# Antibody Substitutions Against a Bacterial ABM Domain Protein

Our target was a bacterial ABM domain-containing protein.

Target sequence: MIVRLWHGKTSTENAEAYMNYIMQTGVKDYRATPGNLNAQVWQKQEGDITHIWTVSWWVNIESIRAFAGKDYEKAKYYKEDKKYLLELEPTVQHYECFGEIR

Starting antibody Fv, with VH and VL each numbered sequentially: VH: EVQLVESGGGLVKPGGSLRLSCAASGFTFSKYWMHWVRQTPEKRLEWVATIIPIYNQKYFPDSVKGRFTISRDNAKNSLYLQMNSLRAEDTAVYYCARGFWQGTSPIAFTMDVWGQGTTVTVSS VL: DIVMTQTPLSLSVTPGQPASISCKSSQRVVTFGGDSLLNWYLQKPGQSPQLLIYYASDRFSGVPDRFSGSGSGTDFTLKISRVEAEDVGVYYCMQVRKWPFTFGGGTKVEIK

Predicted starting complex, target first:
Amino acid sequence: MIVRLWHGKTSTENAEAYMNYIMQTGVKDYRATPGNLNAQVWQKQEGDITHIWTVSWWVNIESIRAFAGKDYEKAKYYKEDKKYLLELEPTVQHYECFGEIR
Amino acid sequence: EVQLVESGGGLVKPGGSLRLSCAASGFTFSKYWMHWVRQTPEKRLEWVATIIPIYNQKYFPDSVKGRFTISRDNAKNSLYLQMNSLRAEDTAVYYCARGFWQGTSPIAFTMDVWGQGTTVTVSS
Amino acid sequence: DIVMTQTPLSLSVTPGQPASISCKSSQRVVTFGGDSLLNWYLQKPGQSPQLLIYYASDRFSGVPDRFSGSGSGTDFTLKISRVEAEDVGVYYCMQVRKWPFTFGGGTKVEIK
């Protein structure tokens, strides 16, 4: 099992609007992609900045490529991400995941 | 050498049930995604179900969700489709197909081996 | 659901002449990296479907090089450079980018 972890920062004022945007774009596309097992958005407010992560679980790397393409470690952005994000991180982290919830 | 053989088709009345079987041979069945695809009398192909070899993941189109169940028995190299509450529009030739290799594969999301099919007719 | 539309519905070809089949999707069937998750199948008379092309343009093992796939995004083409008698059958495109997987309506290729 592979976990794909994207991180971004938005102003706290824009966090709710951006959360709604991510749910209709990245999360929706993750959940529609063959071999995606789950997708969630995590957030943490730190004053005027809110951190946002998309966390997704995948059967394997080939399934991630069905979303991200061959160069899957490179971050992918939707049209309006730039309106909300304080910076565009160039890469996305991937981890092998062991253990299962029974 | 790689073979898939479907069975269990037949004539059934609307609202009835059938269980289709697919016997696999010539490959490591437990490592593959497996699919059911049907071909209507009009020759249209429709994807019906997928089962992934790990995490018990099963996928269906809305047209059959809640009525059809897919399962596998890796010890018997067998794939199953339980069809309940059958309707006239479920009339088709049902194929099982071998899908994506769970480990590593150069062939993404293909159905590279198909059986000969089994005919299901839903009619009064 | 992503609707796959094939044209023409049928095609009558003189042996040795080229054939071209179009497949259009109602939504993009491409990854962010630009890879198209589109497959082509041939169903010969009395047979089950067989894989010809995956990733829009990659020939499956054993498929003759007279078959070529092209296109991206929403517009895809299968070409047969010189149609042979063994190429007769129904050709289907299939998208595998998103659930549910969907097929085109088919294109029947005949020899005249």
């Amino acid at each position: 099992m592979i976990v794909r972890l994207w991180h971004g920062k938005t102003s706290t004022e824009n966090a709710e609007a951006y959360m709604n945007y991510i749910m209709q774009t990245g999360v929706k596309d993750y959940r529609a992609t063959p071999g995606n097992l789950n997708a969630q958005v995590w957030q943490k407010q730190e004053g005027d900045i809110t951190h946002i992560w998309t966390v997704s679980w995948w059967v394997n790397i080939e399934s991630i490529r069905a979303f991200a393409g061959k160069d899957y470690e490179k971050a992918k952005y939707y049209k309006e991400d730039k309106k909300y994000l304080l910076e565009l991180e160039p890469t996305v982290q991937h981890y092998e995941c062991f253990g299962e919830i029974r | 050498e790689v073979q898939l053989v479907e069975s269990g088709g037949g004539l059934v009345k609307p609202g009835g049930s059938l269980r289709l079987s697919c016997a696999a041979s010539g490959f490591t069945f437990s490592k593959y995604w497996m699919h059911w695809v049907r071909q209507t009398p009009e020759k249209r192909l429709e994807w019906v179900a997928t089962i992934i070899p790990i995490y018990n993941q099963k996928y269906f189109p809305d047209s059959v969700k809640g009525r059809f169940t897919i399962s596998r028995d890796n010890a018997k190299n067998s794939l199953y489709l339980q069809m309940n509450s059958l309707r006239a529009e479920d009339t088709a030739v049902y194929y099982c197909a071998r899908g994506f290799w769970q480990g590593t594969s150069p062939i993404a999301f293909t159905m590279d081996v198909w059986g000969q099919g089994t005919t299901v007719t839903v009619s009064s | 659901d992503i609707v796959m539309t094939q044209t023409p519905l049928s095609l009558s070809v003189t042996p040795g002449q080229p054939a071209s089949i179009s497949c259009k999707s109602s939504q993009r069937v491409v990854t962010f990296g630009g890879d198209s998750l589109l497959n082509w199948y041939l169903q010969k008379p009395g047979q089950s479907p067989q894989l010809l092309i995956y990733y829009a343009s990659d020939r499956f093992s054993g498929v003759p090089d007279r078959f070529s796939g092209s296109g991206s995004g929403t517009d895809f083409t299968l070409k047969i450079s010189r149609v042979e008698a063994e190429d007769v059958g129904v050709y289907y495109c299939m998208q595998v980018r998103k659930w549910p997987f969907t097929f085109g309506g088919g294109t029947k290729v005949e020899i005249k």

Nothing here was measured at the bench; the structures and binding effects are all computational predictions.

## 1. VH Y59F/F109W

The modeled complex suggested that VH Y59F/F109W left binding about where it started. VH Y59 had grazed target N36, and without its hydroxyl it made no lasting contact. At VH 109, the larger tryptophan kept phenylalanine's packing against target P34 and A66 and also reached S63. Together they brought no net benefit, so the starting design remained the current lead.

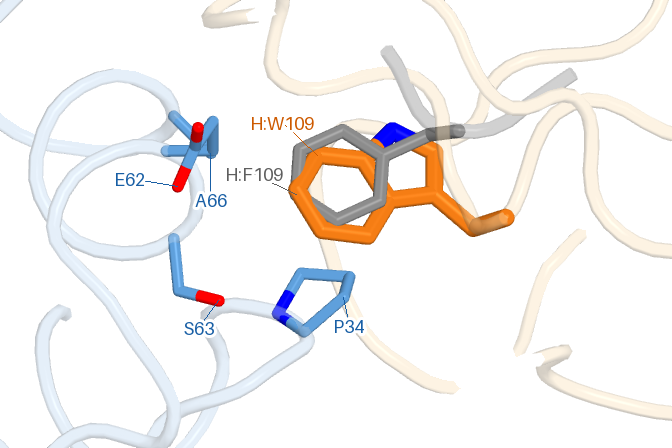
Here is VH F109W beside target P34, E62, S63 and A66, with the old side chain gray, the new one orange and target residues blue. The close-ups each come from a single predicted structure, whose polar contacts are dashed; the text goes by what most predictions agree on, which may be fewer bonds.

## 2. VH Q102Y

Compared with the current lead, VH Q102Y was predicted to enhance affinity. Glutamine and tyrosine at this CDR-H3 position both hydrogen-bonded to target N60 through their own backbone. That bond does not involve the substituted side chain, so the contacts did not explain the gain. This mutant became the current lead.

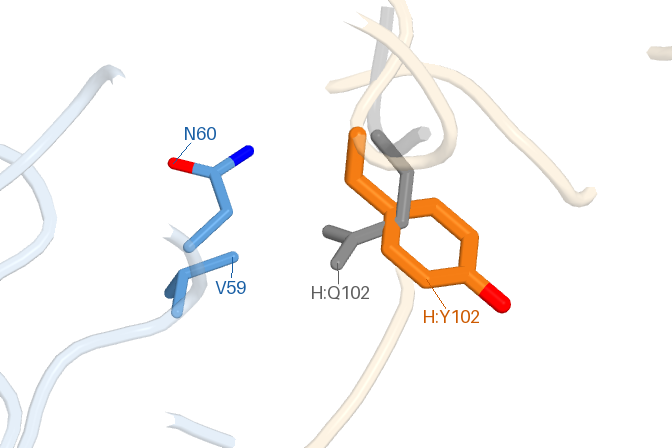
VH Q102Y is shown with target V59 and N60.

## 3. VH T104D/VL T31N

With VH T104D/VL T31N in place, predicted binding rose sharply. VH 104 had no persistent target contact before or after. In CDR-L1, VL T31 had rested against target A66 and G69, whereas asparagine hydrogen-bonded to the backbone of target R65 and packed against F67. VL R97 also gained a salt bridge to target D29.

An amide is a natural partner for exposed backbone, which makes the asparagine a plausible contributor, but neither substitution was tested alone. Both were carried forward.

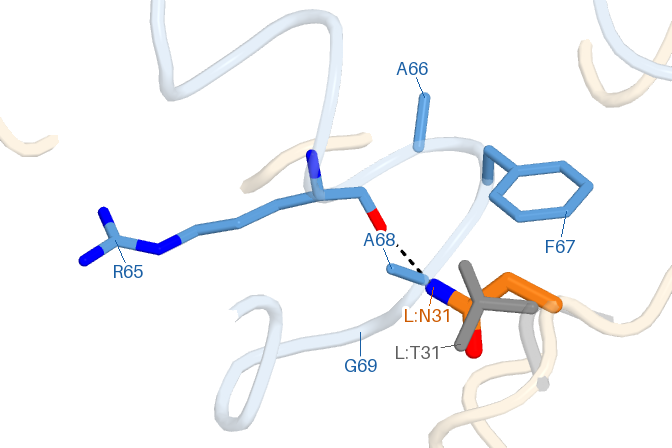
VL T31N appears alongside target R65 through G69.

## 4. VL G33A

Next came VL G33A, and predicted affinity worsened greatly. This CDR-L1 glycine had made a backbone-to-backbone hydrogen bond with target A68, while alanine only brushed A68 and G69. Why should one methyl group matter so much? Glycine fits tight spaces and adopts backbone angles that other residues resist, and this loop may have needed that freedom. The current lead kept its glycine.

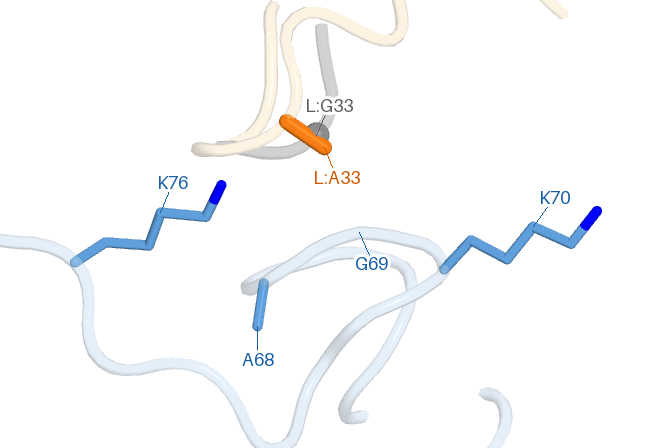
Here we see VL G33A with target A68, G69, K70 and K76.

## 5. VH I107Y/VL G33V

The computed outcome of VH I107Y/VL G33V was a large loss of binding. VH 107 gave up a faint contact with target E62. The VL valine packed against target A68, G69 and K76 but lacked glycine's backbone bond. Nearby, VL F32 lost its packing against target A68, although VL N31 gained a bond to the backbone of target A66.

The result fitted a need for glycine at VL 33, though the VH substitution may have contributed. Neither was kept.

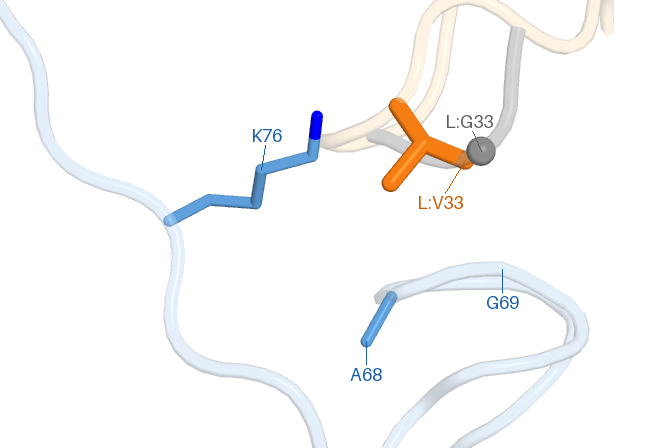
VL G33V is drawn with target A68, G69 and K76.

## 6. VH S105A/VL F101Y

The model suggested that VH S105A/VL F101Y made little difference to binding. Serine and alanine at VH 105 each just skimmed target E62, and either ring at VL 101 lay against target P34. One hydroxyl was removed and another added, with neither forming a bond to the target. The current lead stood.

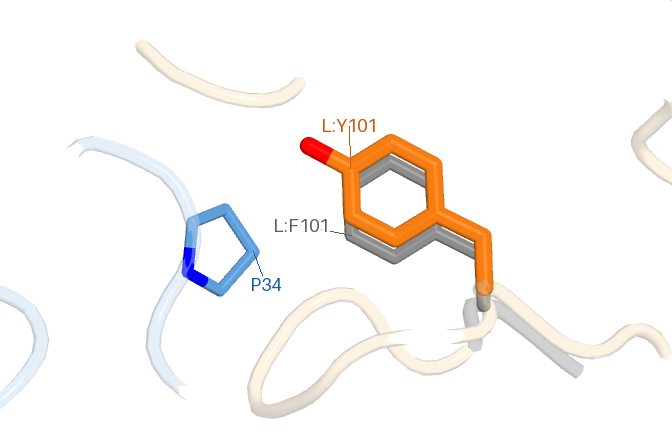
This view shows VL F101Y and target P34.

## 7. VL R97N

Relative to the current lead, VL R97N was predicted to reduce affinity. From CDR-L3, arginine had formed a salt bridge with target D29 and a hydrogen bond with T33. Asparagine made only glancing contact with target A32, T33, P34 and A66, probably for want of reach and charge. Farther away, VH I52 lost its packing against target V59, and VH Y55 lost its bond to the backbone of target M1. The arginine stayed.

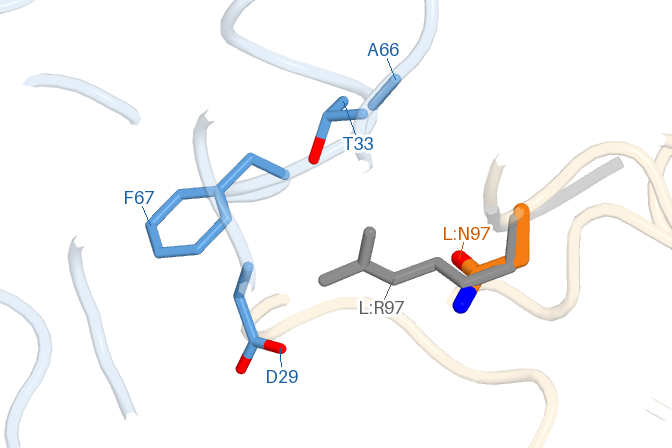
VL R97N appears with target D29, T33, A66 and F67.

## 8. VL F101Y

With VL F101Y alone, predicted binding stayed level. Tyrosine again took over phenylalanine's contact with target P34, suggesting that the shared aromatic ring was enough to cover this proline. Elsewhere, VH I54 gained packing with target L37, and VH F109 with target S63. Meanwhile VH I52 lost packing with target V59, and VH Y55 lost its hydrogen bond to target M1 and its packing with target L37. The current lead was unchanged.

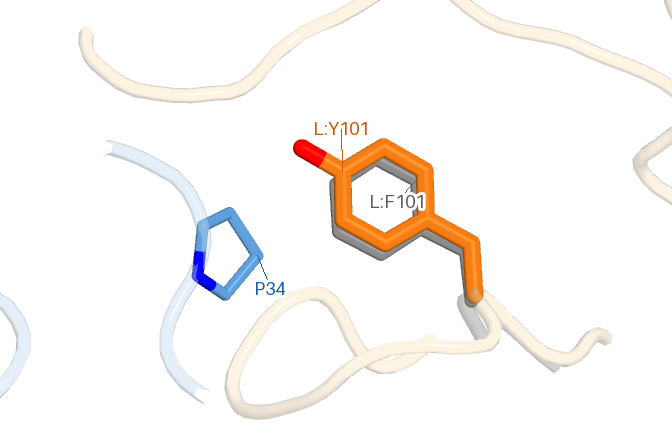
The single substitution VL F101Y is shown beside target P34.

## 9. VL R97L/W99T

We turn to VL R97L/W99T, for which computed affinity worsened greatly. Leucine at VL 97 lost the polar links to target D29 and T33 and found no stable replacement. Threonine at VL 99 still met target P34 but lacked tryptophan's backbone bond to A32, and VL F32 slipped off target A68.

New contacts from VH Y59 to target P34 and G35, and from VL N31 to target A66, did not compensate. The loss could not be divided between these CDR-L3 substitutions, and both were dropped.

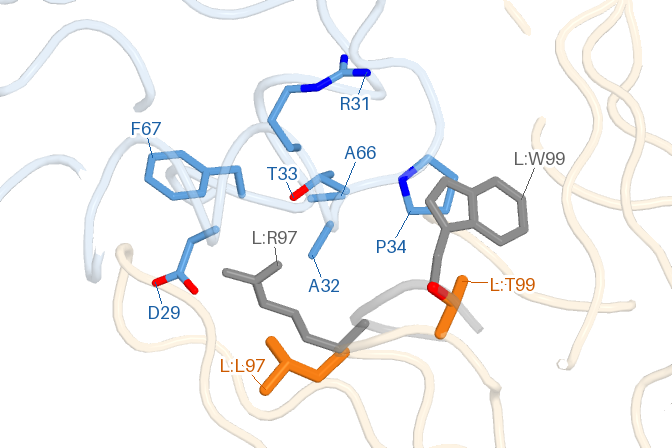
VL R97L/W99T is drawn with target residues including D29, A32, T33 and P34.

## 10. VL G33L

The predicted outcome of VL G33L was a large loss of binding. Glycine had bonded to the backbone of target A68, but the leucine mutant could not be placed reliably on the target, leaving no new contacts to interpret. Taken with alanine and valine, it suggested that this position tolerated side chains poorly. The current lead held.

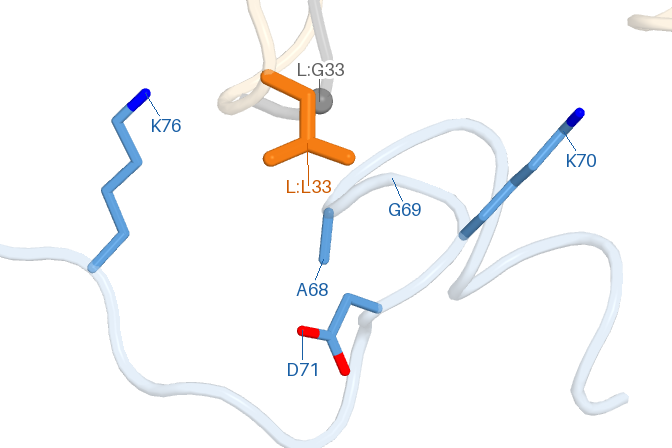
Here is VL G33L with target A68, G69, K70, D71 and K76.

## 11. VL K98R

Predicted affinity for VL K98R stayed about the same. Like lysine, arginine at this CDR-L3 position formed a salt bridge with target D29 and leaned against A32, so either long, positive side chain seemed to serve. VH Y55 lost its bond to the backbone of target M1 without an evident net cost. The current lead retained lysine.

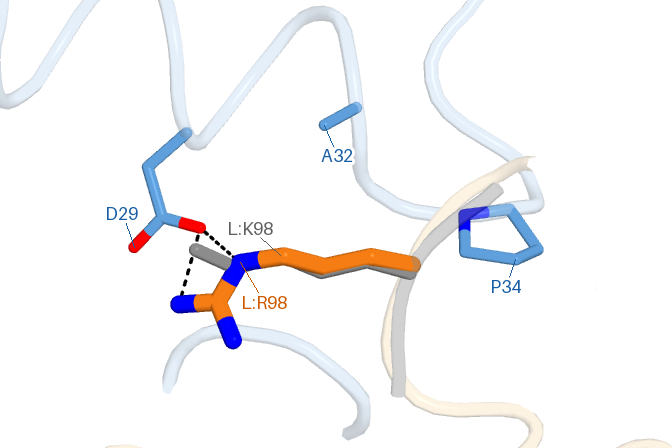
VL K98R is shown with target D29, A32 and P34.

## 12. VL D35S

The modeled complex suggested that VL D35S loosened binding. In the current lead, this CDR-L1 aspartate only grazed target G69 and K70, and serine made no sustained contact. Such faint contacts explained little. The negative charge may have been useful near target K70, or aspartate may have helped shape its own loop. The substitution was not kept.

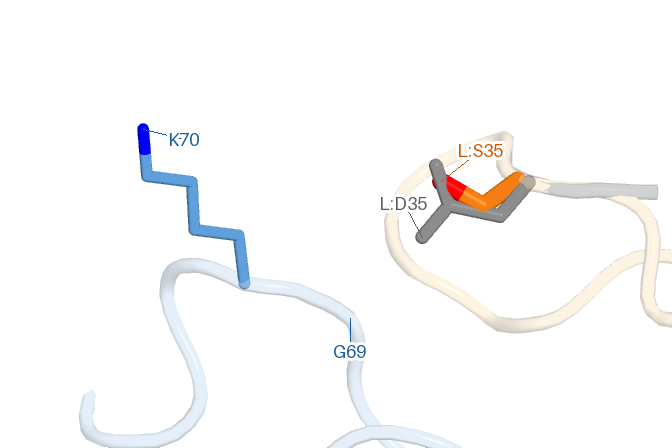
This view shows VL D35S with target G69 and K70.

## 13. VH G103S/VL F32Y

Against the current lead, VH G103S/VL F32Y was predicted to reduce affinity. Neither residue at VH 103 engaged the target consistently. Tyrosine at VL 32 kept the backbone bond to target F67 and the packing with F67, A68 and Y78, but traded K76 for packing and a hydrogen bond with D29. VL N31 also gained a bond to the backbone of target A66.

Extra hydrogen bonds, then, were no guarantee. Burying the hydroxyl may have been costly, or losing glycine may have strained CDR-H3. Neither substitution went forward.

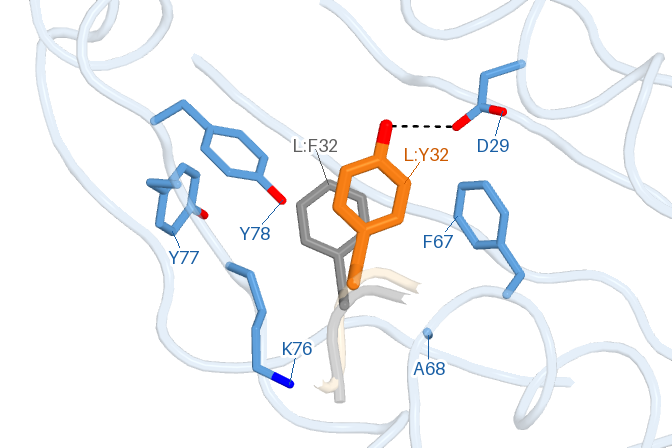
VL F32Y appears among target D29, F67, A68, K76, Y77 and Y78.

## 14. VL L37Y

With VL L37Y in place, predicted binding rose. Both leucine and tyrosine at this CDR-L1 position sat against target A66, and the differences lay elsewhere. VL R97 gained a hydrogen bond to the backbone of target A66, and VL W99 gained packing with target A32, while VL G33 lost its backbone bond to target A68.

The larger ring may have settled the VL loops more favorably. Notice, too, that glycine's value apparently went beyond that particular bond. This mutant became the current lead.

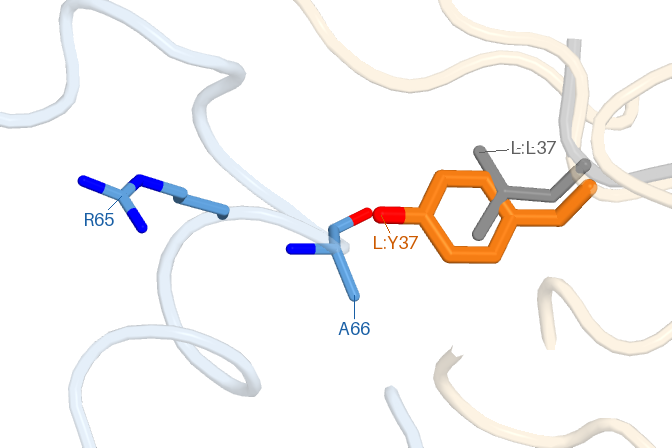
Here we see VL L37Y with target R65 and A66.

## 15. VL R97K

For VL R97K, computed affinity was essentially maintained. Lysine kept the bond to the backbone of target A66 but lost arginine's links to D29 and T33, and VL W99 lost its packing with target A32. Set beside the asparagine and leucine mutants, this suggested that length and positive charge mattered more than the exact partners, although those mutants lacked VL Y37. The current lead kept arginine.

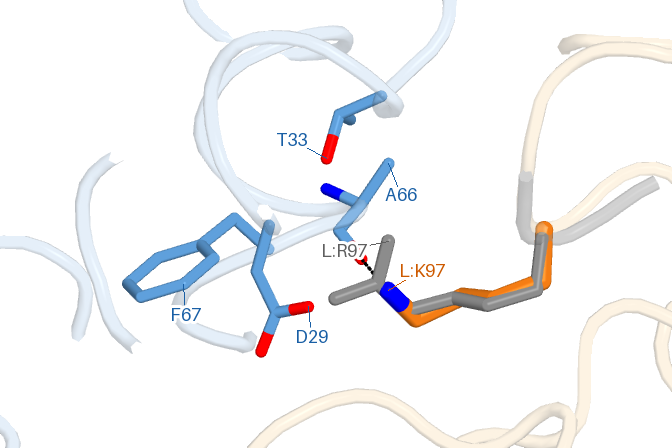
VL R97K is drawn with target D29, T33, A66 and F67.

## 16. VH P53T/VL F32G

The modeled outcome of VH P53T/VL F32G was a large loss of binding. VH 53, in CDR-H2, had no regular target contact either way. Glycine at VL 32 preserved the backbone bond to target F67 but gave up all the ring's packing with F67, A68, K76 and Y78. VL G33 regained its bond to target A68 and VL Y55 bonded to target E62, while VL R97 came close to the like charge of target K76.

The missing ring was a likely cause, though removing proline could also have mattered. The current lead stood.

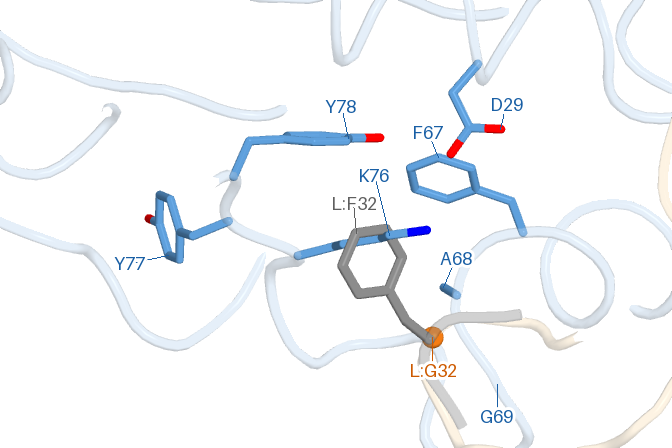
VL F32G is shown with target residues including F67, A68, K76 and Y78.

## 17. VL F32L

Predicted affinity for VL F32L went down steeply. Leucine kept the backbone bond to target F67 and the packing with F67, A68 and K76, but no longer reached Y78. VL W99 also lost packing with target A32, and new contacts from VH A108 and VL Y55 to target E62 did not make up the difference. Hydrophobicity alone was apparently insufficient where a broad, flat ring had fitted. Phenylalanine stayed.

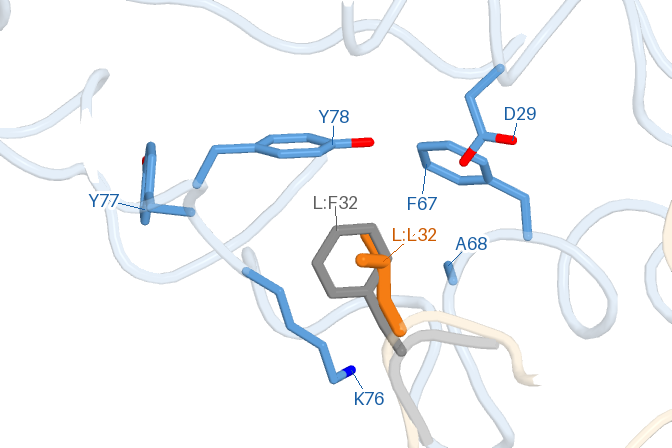
VL F32L appears with target residues including F67, A68, K76 and Y78.

## What this target wants from a binder

The best design overall carried VH Q102Y/T104D and VL T31N/L37Y. It was predicted to bind far better than the start, with a confidently modeled interface.

Final sequence: VH: EVQLVESGGGLVKPGGSLRLSCAASGFTFSKYWMHWVRQTPEKRLEWVATIIPIYNQKYFPDSVKGRFTISRDNAKNSLYLQMNSLRAEDTAVYYCARGFWYGDSPIAFTMDVWGQGTTVTVSS VL: DIVMTQTPLSLSVTPGQPASISCKSSQRVVNFGGDSYLNWYLQKPGQSPQLLIYYASDRFSGVPDRFSGSGSGTDFTLKISRVEAEDVGVYYCMQVRKWPFTFGGGTKVEIK

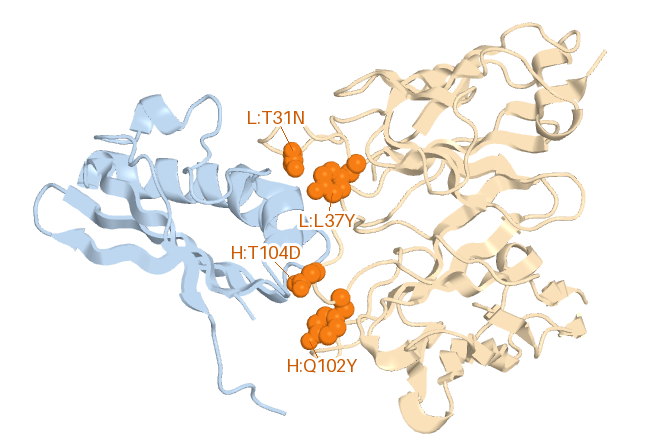
The whole final complex is shown with the target pale blue, the binder pale orange and the side chains that differ from the start as orange spheres.

So what should we take away? First, the predictions favored a CDR-L1 fitted closely to target R65 through A68. That meant phenylalanine at VL 32, reaching out to target Y78, along with glycine at VL 33, aspartate at VL 35 and tyrosine at VL 37. Asparagine at VL 31 bonded to the target backbone and was favored together with VH D104.

Second, they favored long, positive side chains at VL 97 and 98, near target D29, where lysine and arginine performed similarly. Aromatic rings at VH 33, VH 109, VL 99 and VL 101 surrounded target P34, while VH Y55 and Q57 covered target L37. Tyrosine was also preferred at VH 102, for reasons the contacts left open.

Finally, the predictions argued against adding a side chain at VL 33, removing the ring at VL 32, or placing shorter, neutral residues at VL 35 or 97. Extra contacts elsewhere did not rescue the mutants that gave up these features.